# Substitutions in a minibinder against delta-endotoxin CytB

The target was delta-endotoxin CytB from Armillaria.

Target sequence: MSFKDKFSANPELAIDQFSKLPESLVPASVKFMKFPGRYVKFDDTTGKKHFDWKEFKAAIDRYPALDLANFLFRSTVISQTDVTVSVMAKKIAAFLDDTLRVGVDLHELETTIEATFTHLKEKKEKGVVDFYPSTEEGTRRSSWECRLWFALPNEYLRNYFSCMVTTIKLEANIEDEESWVLHGSTTNNFSATVDSLKVYVSKDFKGLYI

Starting binder sequence: MDEEKVDYYEQEAKKAKGNIDAQRDVVDQIIHYLTNEEKKVPFKRIIKAFGKDKDPEVQKLIRFLEVVIKML

Folding the sequences together gives this model.
Amino acid sequence: MSFKDKFSANPELAIDQFSKLPESLVPASVKFMKFPGRYVKFDDTTGKKHFDWKEFKAAIDRYPALDLANFLFRSTVISQTDVTVSVMAKKIAAFLDDTLRVGVDLHELETTIEATFTHLKEKKEKGVVDFYPSTEEGTRRSSWECRLWFALPNEYLRNYFSCMVTTIKLEANIEDEESWVLHGSTTNNFSATVDSLKVYVSKDFKGLYI
Amino acid sequence: MDEEKVDYYEQEAKKAKGNIDAQRDVVDQIIHYLTNEEKKVPFKRIIKAFGKDKDPEVQKLIRFLEVVIKML
Repeated sequence: MSFKDKFSANPELAIDQFSKLPESLVPASVKFMKFPGRYVKFDDTTGKKHFDWKEFKAAIDRYPALDLANFLFRSTVISQTDVTVSVMAKKIAAFLDDTLRVGVDLHELETTIEATFTHLKEKKEKGVVDFYPSTEEGTRRSSWECRLWFALPNEYLRNYFSCMVTTIKLEANIEDEESWVLHGSTTNNFSATVDSLKVYVSKDFKGLYI
Repeated sequence: MDEEKVDYYEQEAKKAKGNIDAQRDVVDQIIHYLTNEEKKVPFKRIIKAFGKDKDPEVQKLIRFLEVVIKML
């Protein structure tokens, strides 16, 4: 794997489109969506990808000027027994909306999260989710790491947009990758580790090298 | 802007002193308020309430808040 390939780990990660961005912000949004992809790390021992939150936050702090301004980071674990996928998606969306003040239609956020969980096979082919088998002592639980990027306009700060970078590690009593066939009504003992960061991104954002 | 909101954010900034995550949250609350209220606010007291902190992260945060205020 070349040096450039490591920095372009997930070129197909797309902006989820809750709201149309003004045309003047679109170029920066495309460049920013590639920036978190550099922190999707390949684990040589498992052959799986994971998002390096520690390095990502440090990169934002070191980024020059106000091109990447003020960020909030929020983290929680939501664990529910005998809960549907739909209910889990609603609880995750409520957490994000409440703690990051994202200003998006809550129903649209719920729908996007649920769609991620109900399309894991397709999303894996696009490189935005990865399966993690059980590593423990007869629990027969496994998990998926889901990586979601959202771009949100800000009407007050016309030269900025907000970007929400989110990882959700969804765990369930499902042992095999092929058995993760989820619908909104699918019931399981779900646990979601949610890590999310909202950052203000300037229209002048050029990426690491510009 | 209501003096009550200026007083509120000034107090929140004072409470957040020494804690960059709390300070970032105060700034985000201010942006959220301005986005929803369409009001121009002289936030000089709030900027002063963050204190004389030489931490580069706090200085960057203060500069950003000044930009936000100018975009009224």

Every structure and every effect on binding described here came from computation rather than experiment.

## Round 1: K60Y

K60, in the binder's helix 4, hydrogen-bonded to the backbone of target Y63, A65 and L68 and lay against L66. K60Y was predicted to weaken binding, and the starting design remained the running best. The tyrosine only grazed target L66, probably because a rigid ring could not reach into this loop as a flexible amine had.

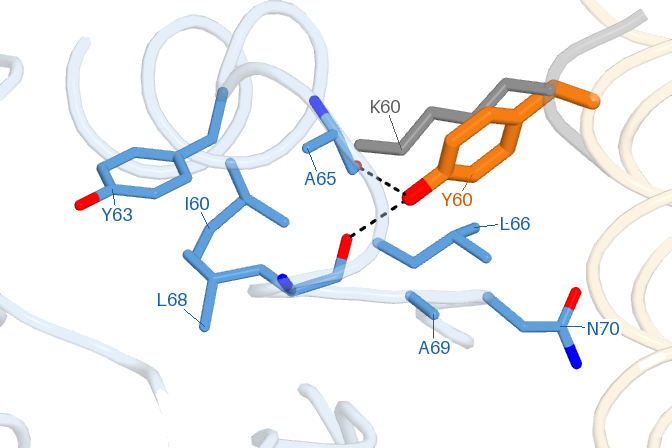
K60Y near target Y63, A65, L66 and L68, with the old side chain gray, the new one orange and target residues blue. Throughout, dashed lines are the polar contacts of just the one model drawn; the discussion ignores those that don't recur across predictions.

## Round 2: Q29E

Binder Q29, in helix 2, made only glancing contact with target R101. In the presence of Q29E, predicted binding appeared essentially unaffected, and the substitution was dropped. The glutamate formed a salt bridge with R101, but binder V27 lost contact with target N70, which may have offset the gain.

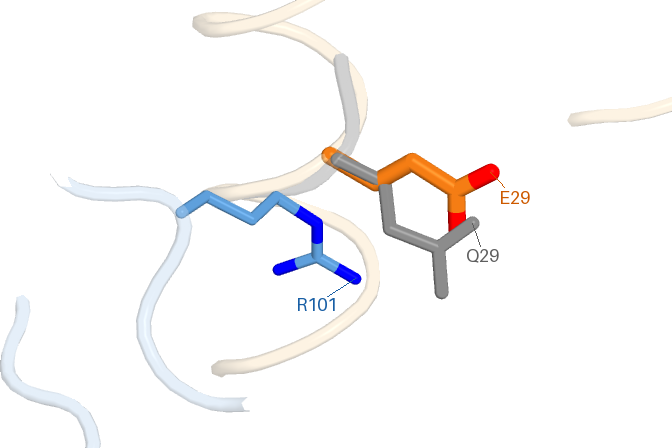
Q29E beside target R101.

## Round 3: D28H

Binder D28, in helix 2, formed salt bridges with target R101 and K198, hydrogen-bonded to Y200 and touched L72. D28H seemed to hurt modelled binding severely and was discarded. The binder could no longer be placed reliably, so its contacts were unknown. A larger, mostly neutral ring plausibly suited this basic site poorly.

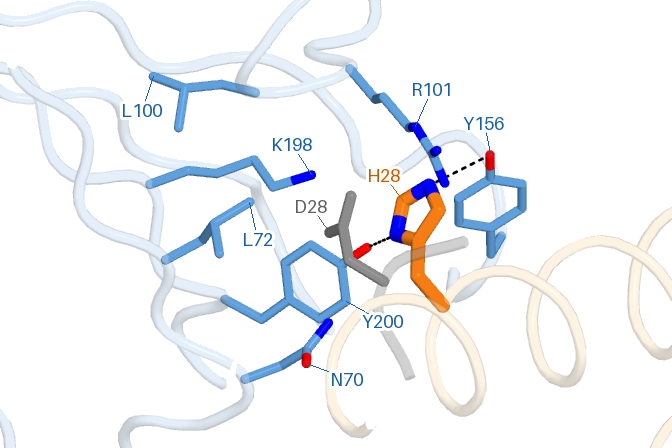
D28H among target L72, R101, K198 and Y200.

## Round 4: M71Q

M71, late in the binder's helix 4, rested against target L157, N159 and Y160. M71Q was predicted to strengthen binding and entered the running best. The glutamine lay against target Y156 and L157, while binder T35 gained a hydrogen bond to target N154 and binder K60 reached target P64. The benefit may have come from this wider adjustment.

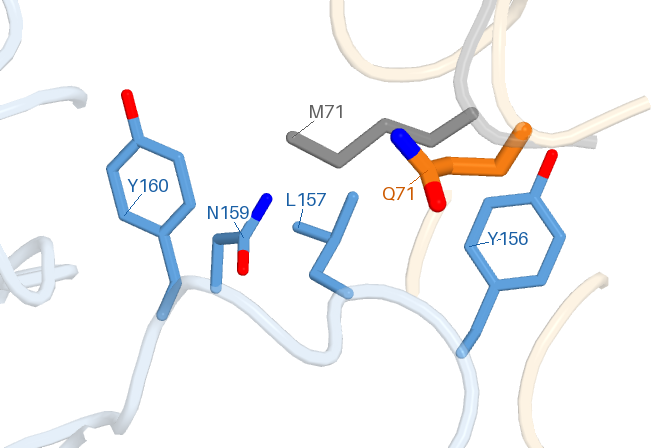
M71Q with target Y156, L157, N159 and Y160.

## Round 5: D25Q

Binder D25, in helix 2, formed salt bridges with target R74 and R101. With D25Q present, computed binding appeared diminished, so aspartate stayed. The glutamine touched target L72 and hydrogen-bonded to R74. Binder D21 picked up a salt bridge to R74, but binder D28 lost its own to R101. A neutral amide apparently could not sustain the charged network.

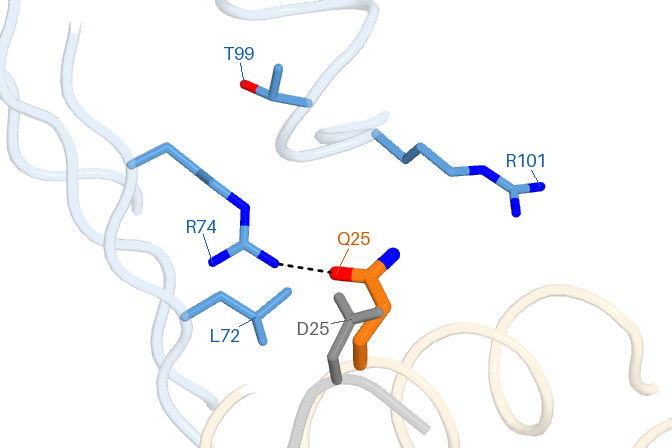
D25Q near target L72, R74 and R101.

## Round 6: K17R and E38Q

Neither K17, in a binder loop, nor E38, in its helix 3, touched the target consistently. Together, K17R and E38Q seemed to help predicted binding, and both were carried forward. R17 still had no steady partner, and Q38 merely brushed target E155. Relief of repulsion from E155 was possible, but the contacts did not explain the gain, and neither substitution was tried alone.

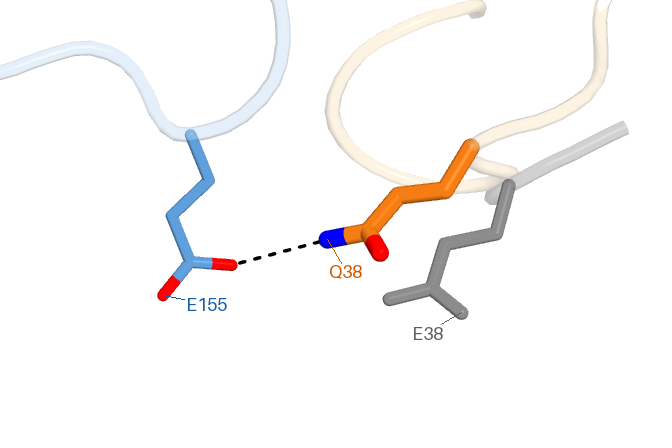
E38Q beside target E155.

## Round 7: R24L and K60T

Binder R24, in helix 2, formed a salt bridge with target D61 and a backbone hydrogen bond to N70, and leaned on N70 and F71. Binder K60 held the backbone of the target's Y63–L68 loop. R24L with K60T was predicted to weaken binding, and neither was kept. L24 retained N70 but lost D61 and F71, while T60 only touched target A65. Losing either long, basic side chain could have been responsible.

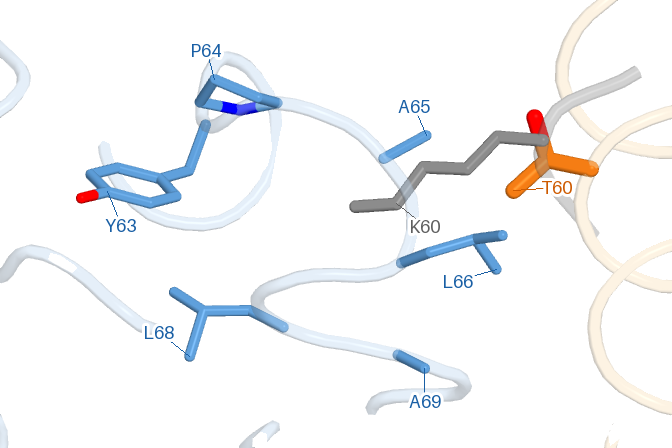
K60T near target Y63, P64, A65, L66 and L68.

## Round 8: D25R and R63L

Binder D25 paired with target R74 and R101, and binder R63, in helix 4, lay against target L66. In the presence of D25R and R63L, modelled binding appeared greatly diminished, and the pair was rejected. R25 lost the salt bridges and scarcely reached target L72, while L63 had no lasting contact. Charge reversal beside the target's arginines was the likelier cause, consistent with D25Q, though R63L may have contributed.

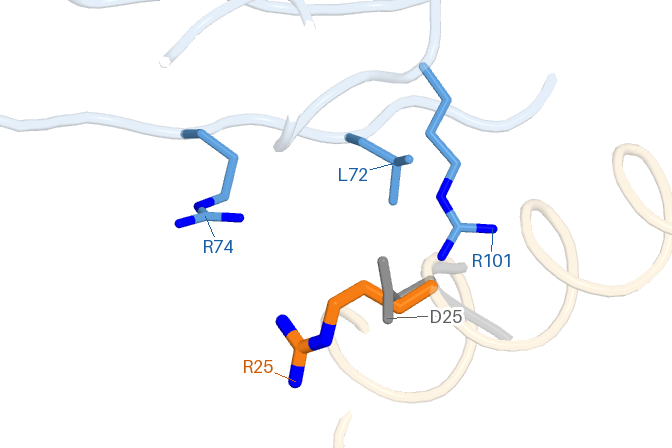
D25R with target L72, R74 and R101.

## Round 9: D28I

Binder D28 still linked target R101, K198 and Y200. D28I seemed to hurt predicted binding and was set aside. The isoleucine fitted against target L72 and Y200 but could form neither the salt bridges nor the hydrogen bond. Nonpolar contact was apparently an inadequate replacement for the carboxylate.

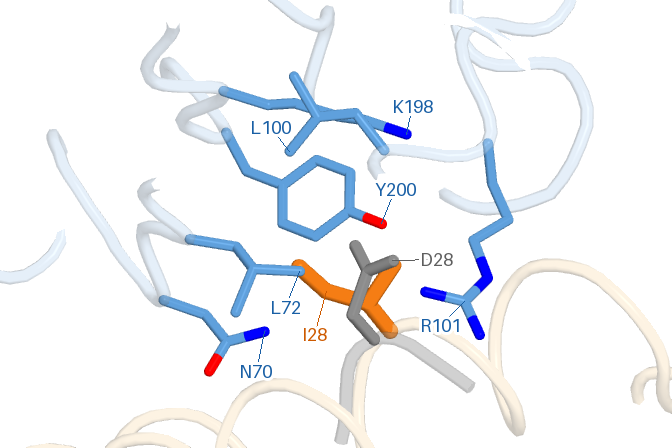
D28I among target L72, R101, K198 and Y200.

## Round 10: D28Y and R63M

These substitutions replaced binder D28, the partner of target R101, K198 and Y200, and binder R63, which touched target L66. D28Y with R63M was predicted to weaken binding sharply, and the running best stood. No trustworthy arrangement of the complex emerged. The resemblance to D28H suggested that position 28 tolerated rings poorly, although R63M's share was unknown.

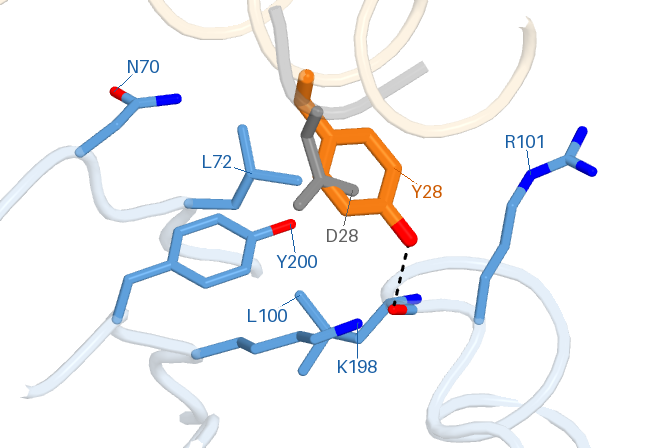
D28Y near target L72, R101, K198 and Y200.

## Round 11: F64D

Binder F64, in helix 4, nestled against target A69, N70, Y160 and Y200. With F64D present, computed binding appeared reduced, so phenylalanine stayed. The aspartate touched target A65 and A69 and hydrogen-bonded to the N70 backbone, but lost the tyrosines. The binder shifted, its I31 and L34 leaving target L157 and Y156, respectively. The aromatic ring had probably helped to seat it.

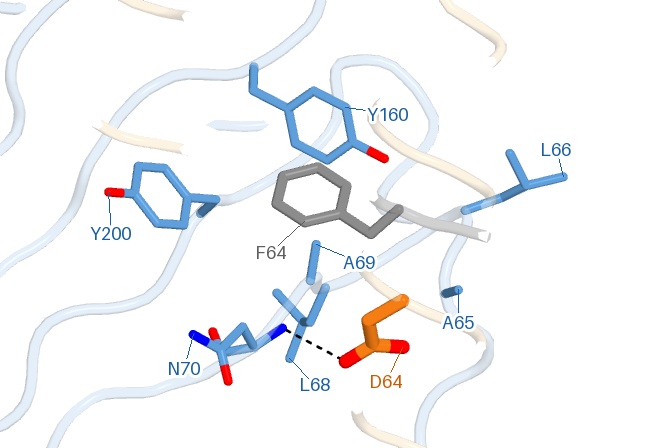
F64D with target A65, A69, N70, Y160 and Y200.

## Round 12: P42A

P42, in the binder's helix 3, had no persistent contact with the target. P42A seemed to help modelled binding and joined the running best. The alanine had no steady contact either, but binder I31 and H32 gained target Y156, and binder Y33 reached target R101. Meanwhile, binder L34 lost Y156, and binder K60 lost target A65 and L66. Removing a helical proline may have let the binder settle differently, an indirect effect at most.

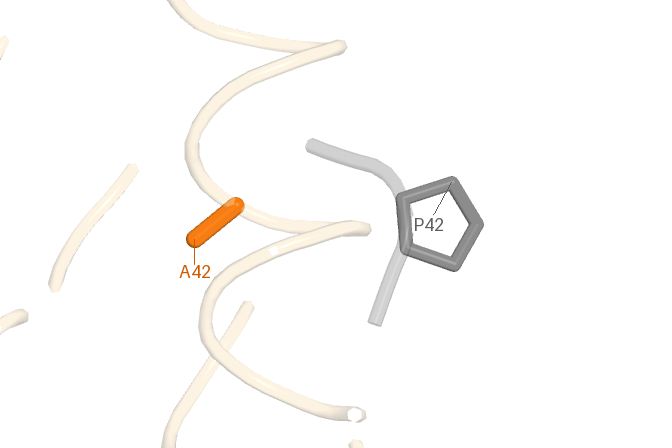
P42A, with the old binder laid onto the new pose and no target residue close enough to draw.

## Round 13: K60R and R63I

Binder K60 now hydrogen-bonded only to the backbone of target Y63, and binder R63 still touched target L66. K60R with R63I was predicted to leave binding much as it was, and neither was adopted. R60 bonded to the backbone of target I60, Y63 and L68 and touched D61 and A65, and I63 also met A65. Arginine plausibly preserved lysine's role as a long hydrogen-bond donor, though the pairing could have hidden opposing effects.

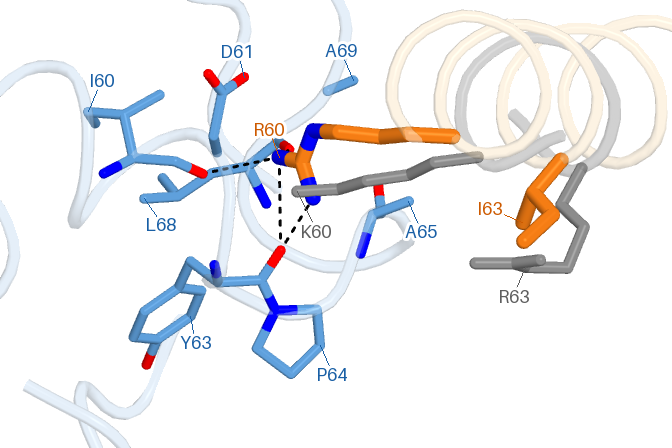
K60R and R63I near target I60, D61, Y63, A65 and L68.

## Round 14: M1L

M1, at the binder's amino terminus, had no regular partner on the target. In the presence of M1L, predicted binding appeared unaffected, and methionine was retained. The leucine likewise stayed out of the interface, which probably accounted for the result.

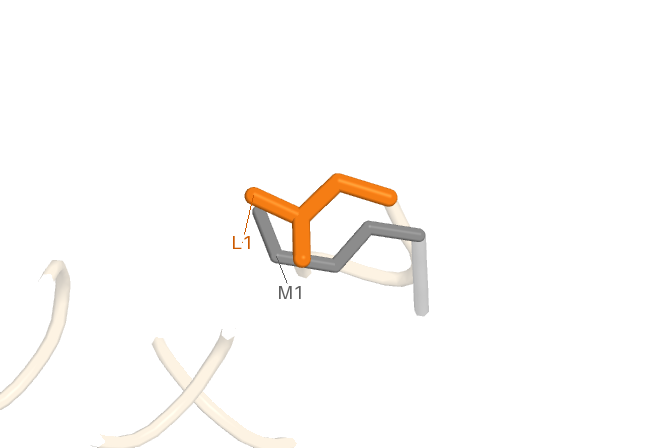
M1L, with no target residue close enough to draw.

## Round 15: H32I

Binder H32, in helix 2, lay against target R101 and Y156. H32I seemed roughly neutral for computed binding and was not kept. The isoleucine touched the same residues, suggesting that this position supplied contact surface without needing histidine's polar ring.

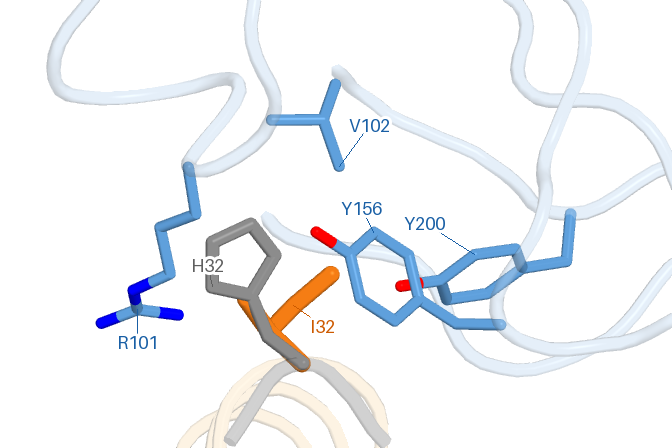
H32I beside target R101 and Y156.

## Round 16: H32I and Q71D

Binder H32 touched target R101 and Y156, and binder Q71 by now touched and hydrogen-bonded to target N159. H32I with Q71D was predicted to leave binding about the same, so the running best was unchanged. I32 kept histidine's partners, while D71 kept the bond to N159 and added a backbone hydrogen bond to target R158. Since H32I alone had been neutral, Q71D probably mattered little too.

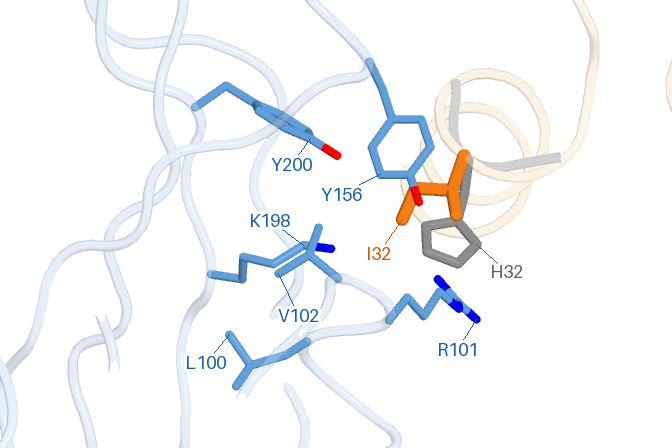
H32I with target R101, V102, Y156 and Y200.

## The final design

The best design was that of round 12, carrying K17R, E38Q, P42A and M71Q. It was predicted to bind far better than the starting design, and its interface was modelled with confidence.

Final binder sequence: MDEEKVDYYEQEAKKARGNIDAQRDVVDQIIHYLTNEQKKVAFKRIIKAFGKDKDPEVQKLIRFLEVVIKQL

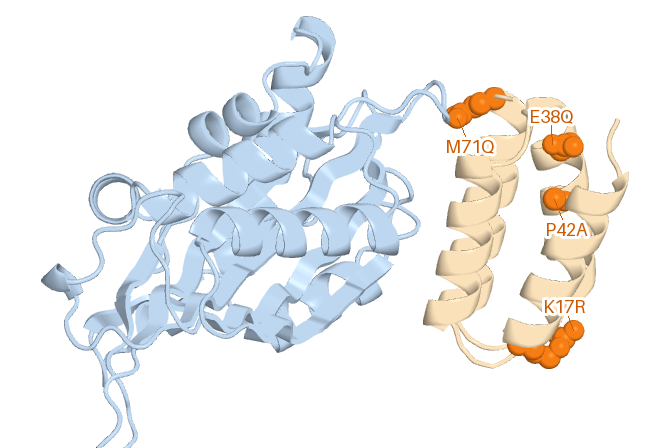
The whole final complex, with the target pale blue, the binder pale orange and side chains that differ from the start as orange spheres.

## What this target wants from a binder

The predictions favored an interface carried by binder helices 2 and 4. On helix 2, they favored aspartates at 25 and 28, facing target R74, R101 and K198. Every variant lacking either charge fared worse, especially those with arginine at 25 or a ring at 28. An extra acid at 29 added no clear benefit, and position 32 accepted histidine or isoleucine. Binder R24 paired with target D61, although its contribution was never isolated.

On helix 4, the predictions favored phenylalanine over aspartate at 64, against target A69, N70 and Y160. At 60, they favored designs with a long, basic donor to the target's loop backbone over those with tyrosine or threonine. At 71, near target N159, glutamine did better than methionine, and aspartate appeared tolerable. Away from the main contacts, they favored alanine over proline at binder position 42, and R17 together with Q38.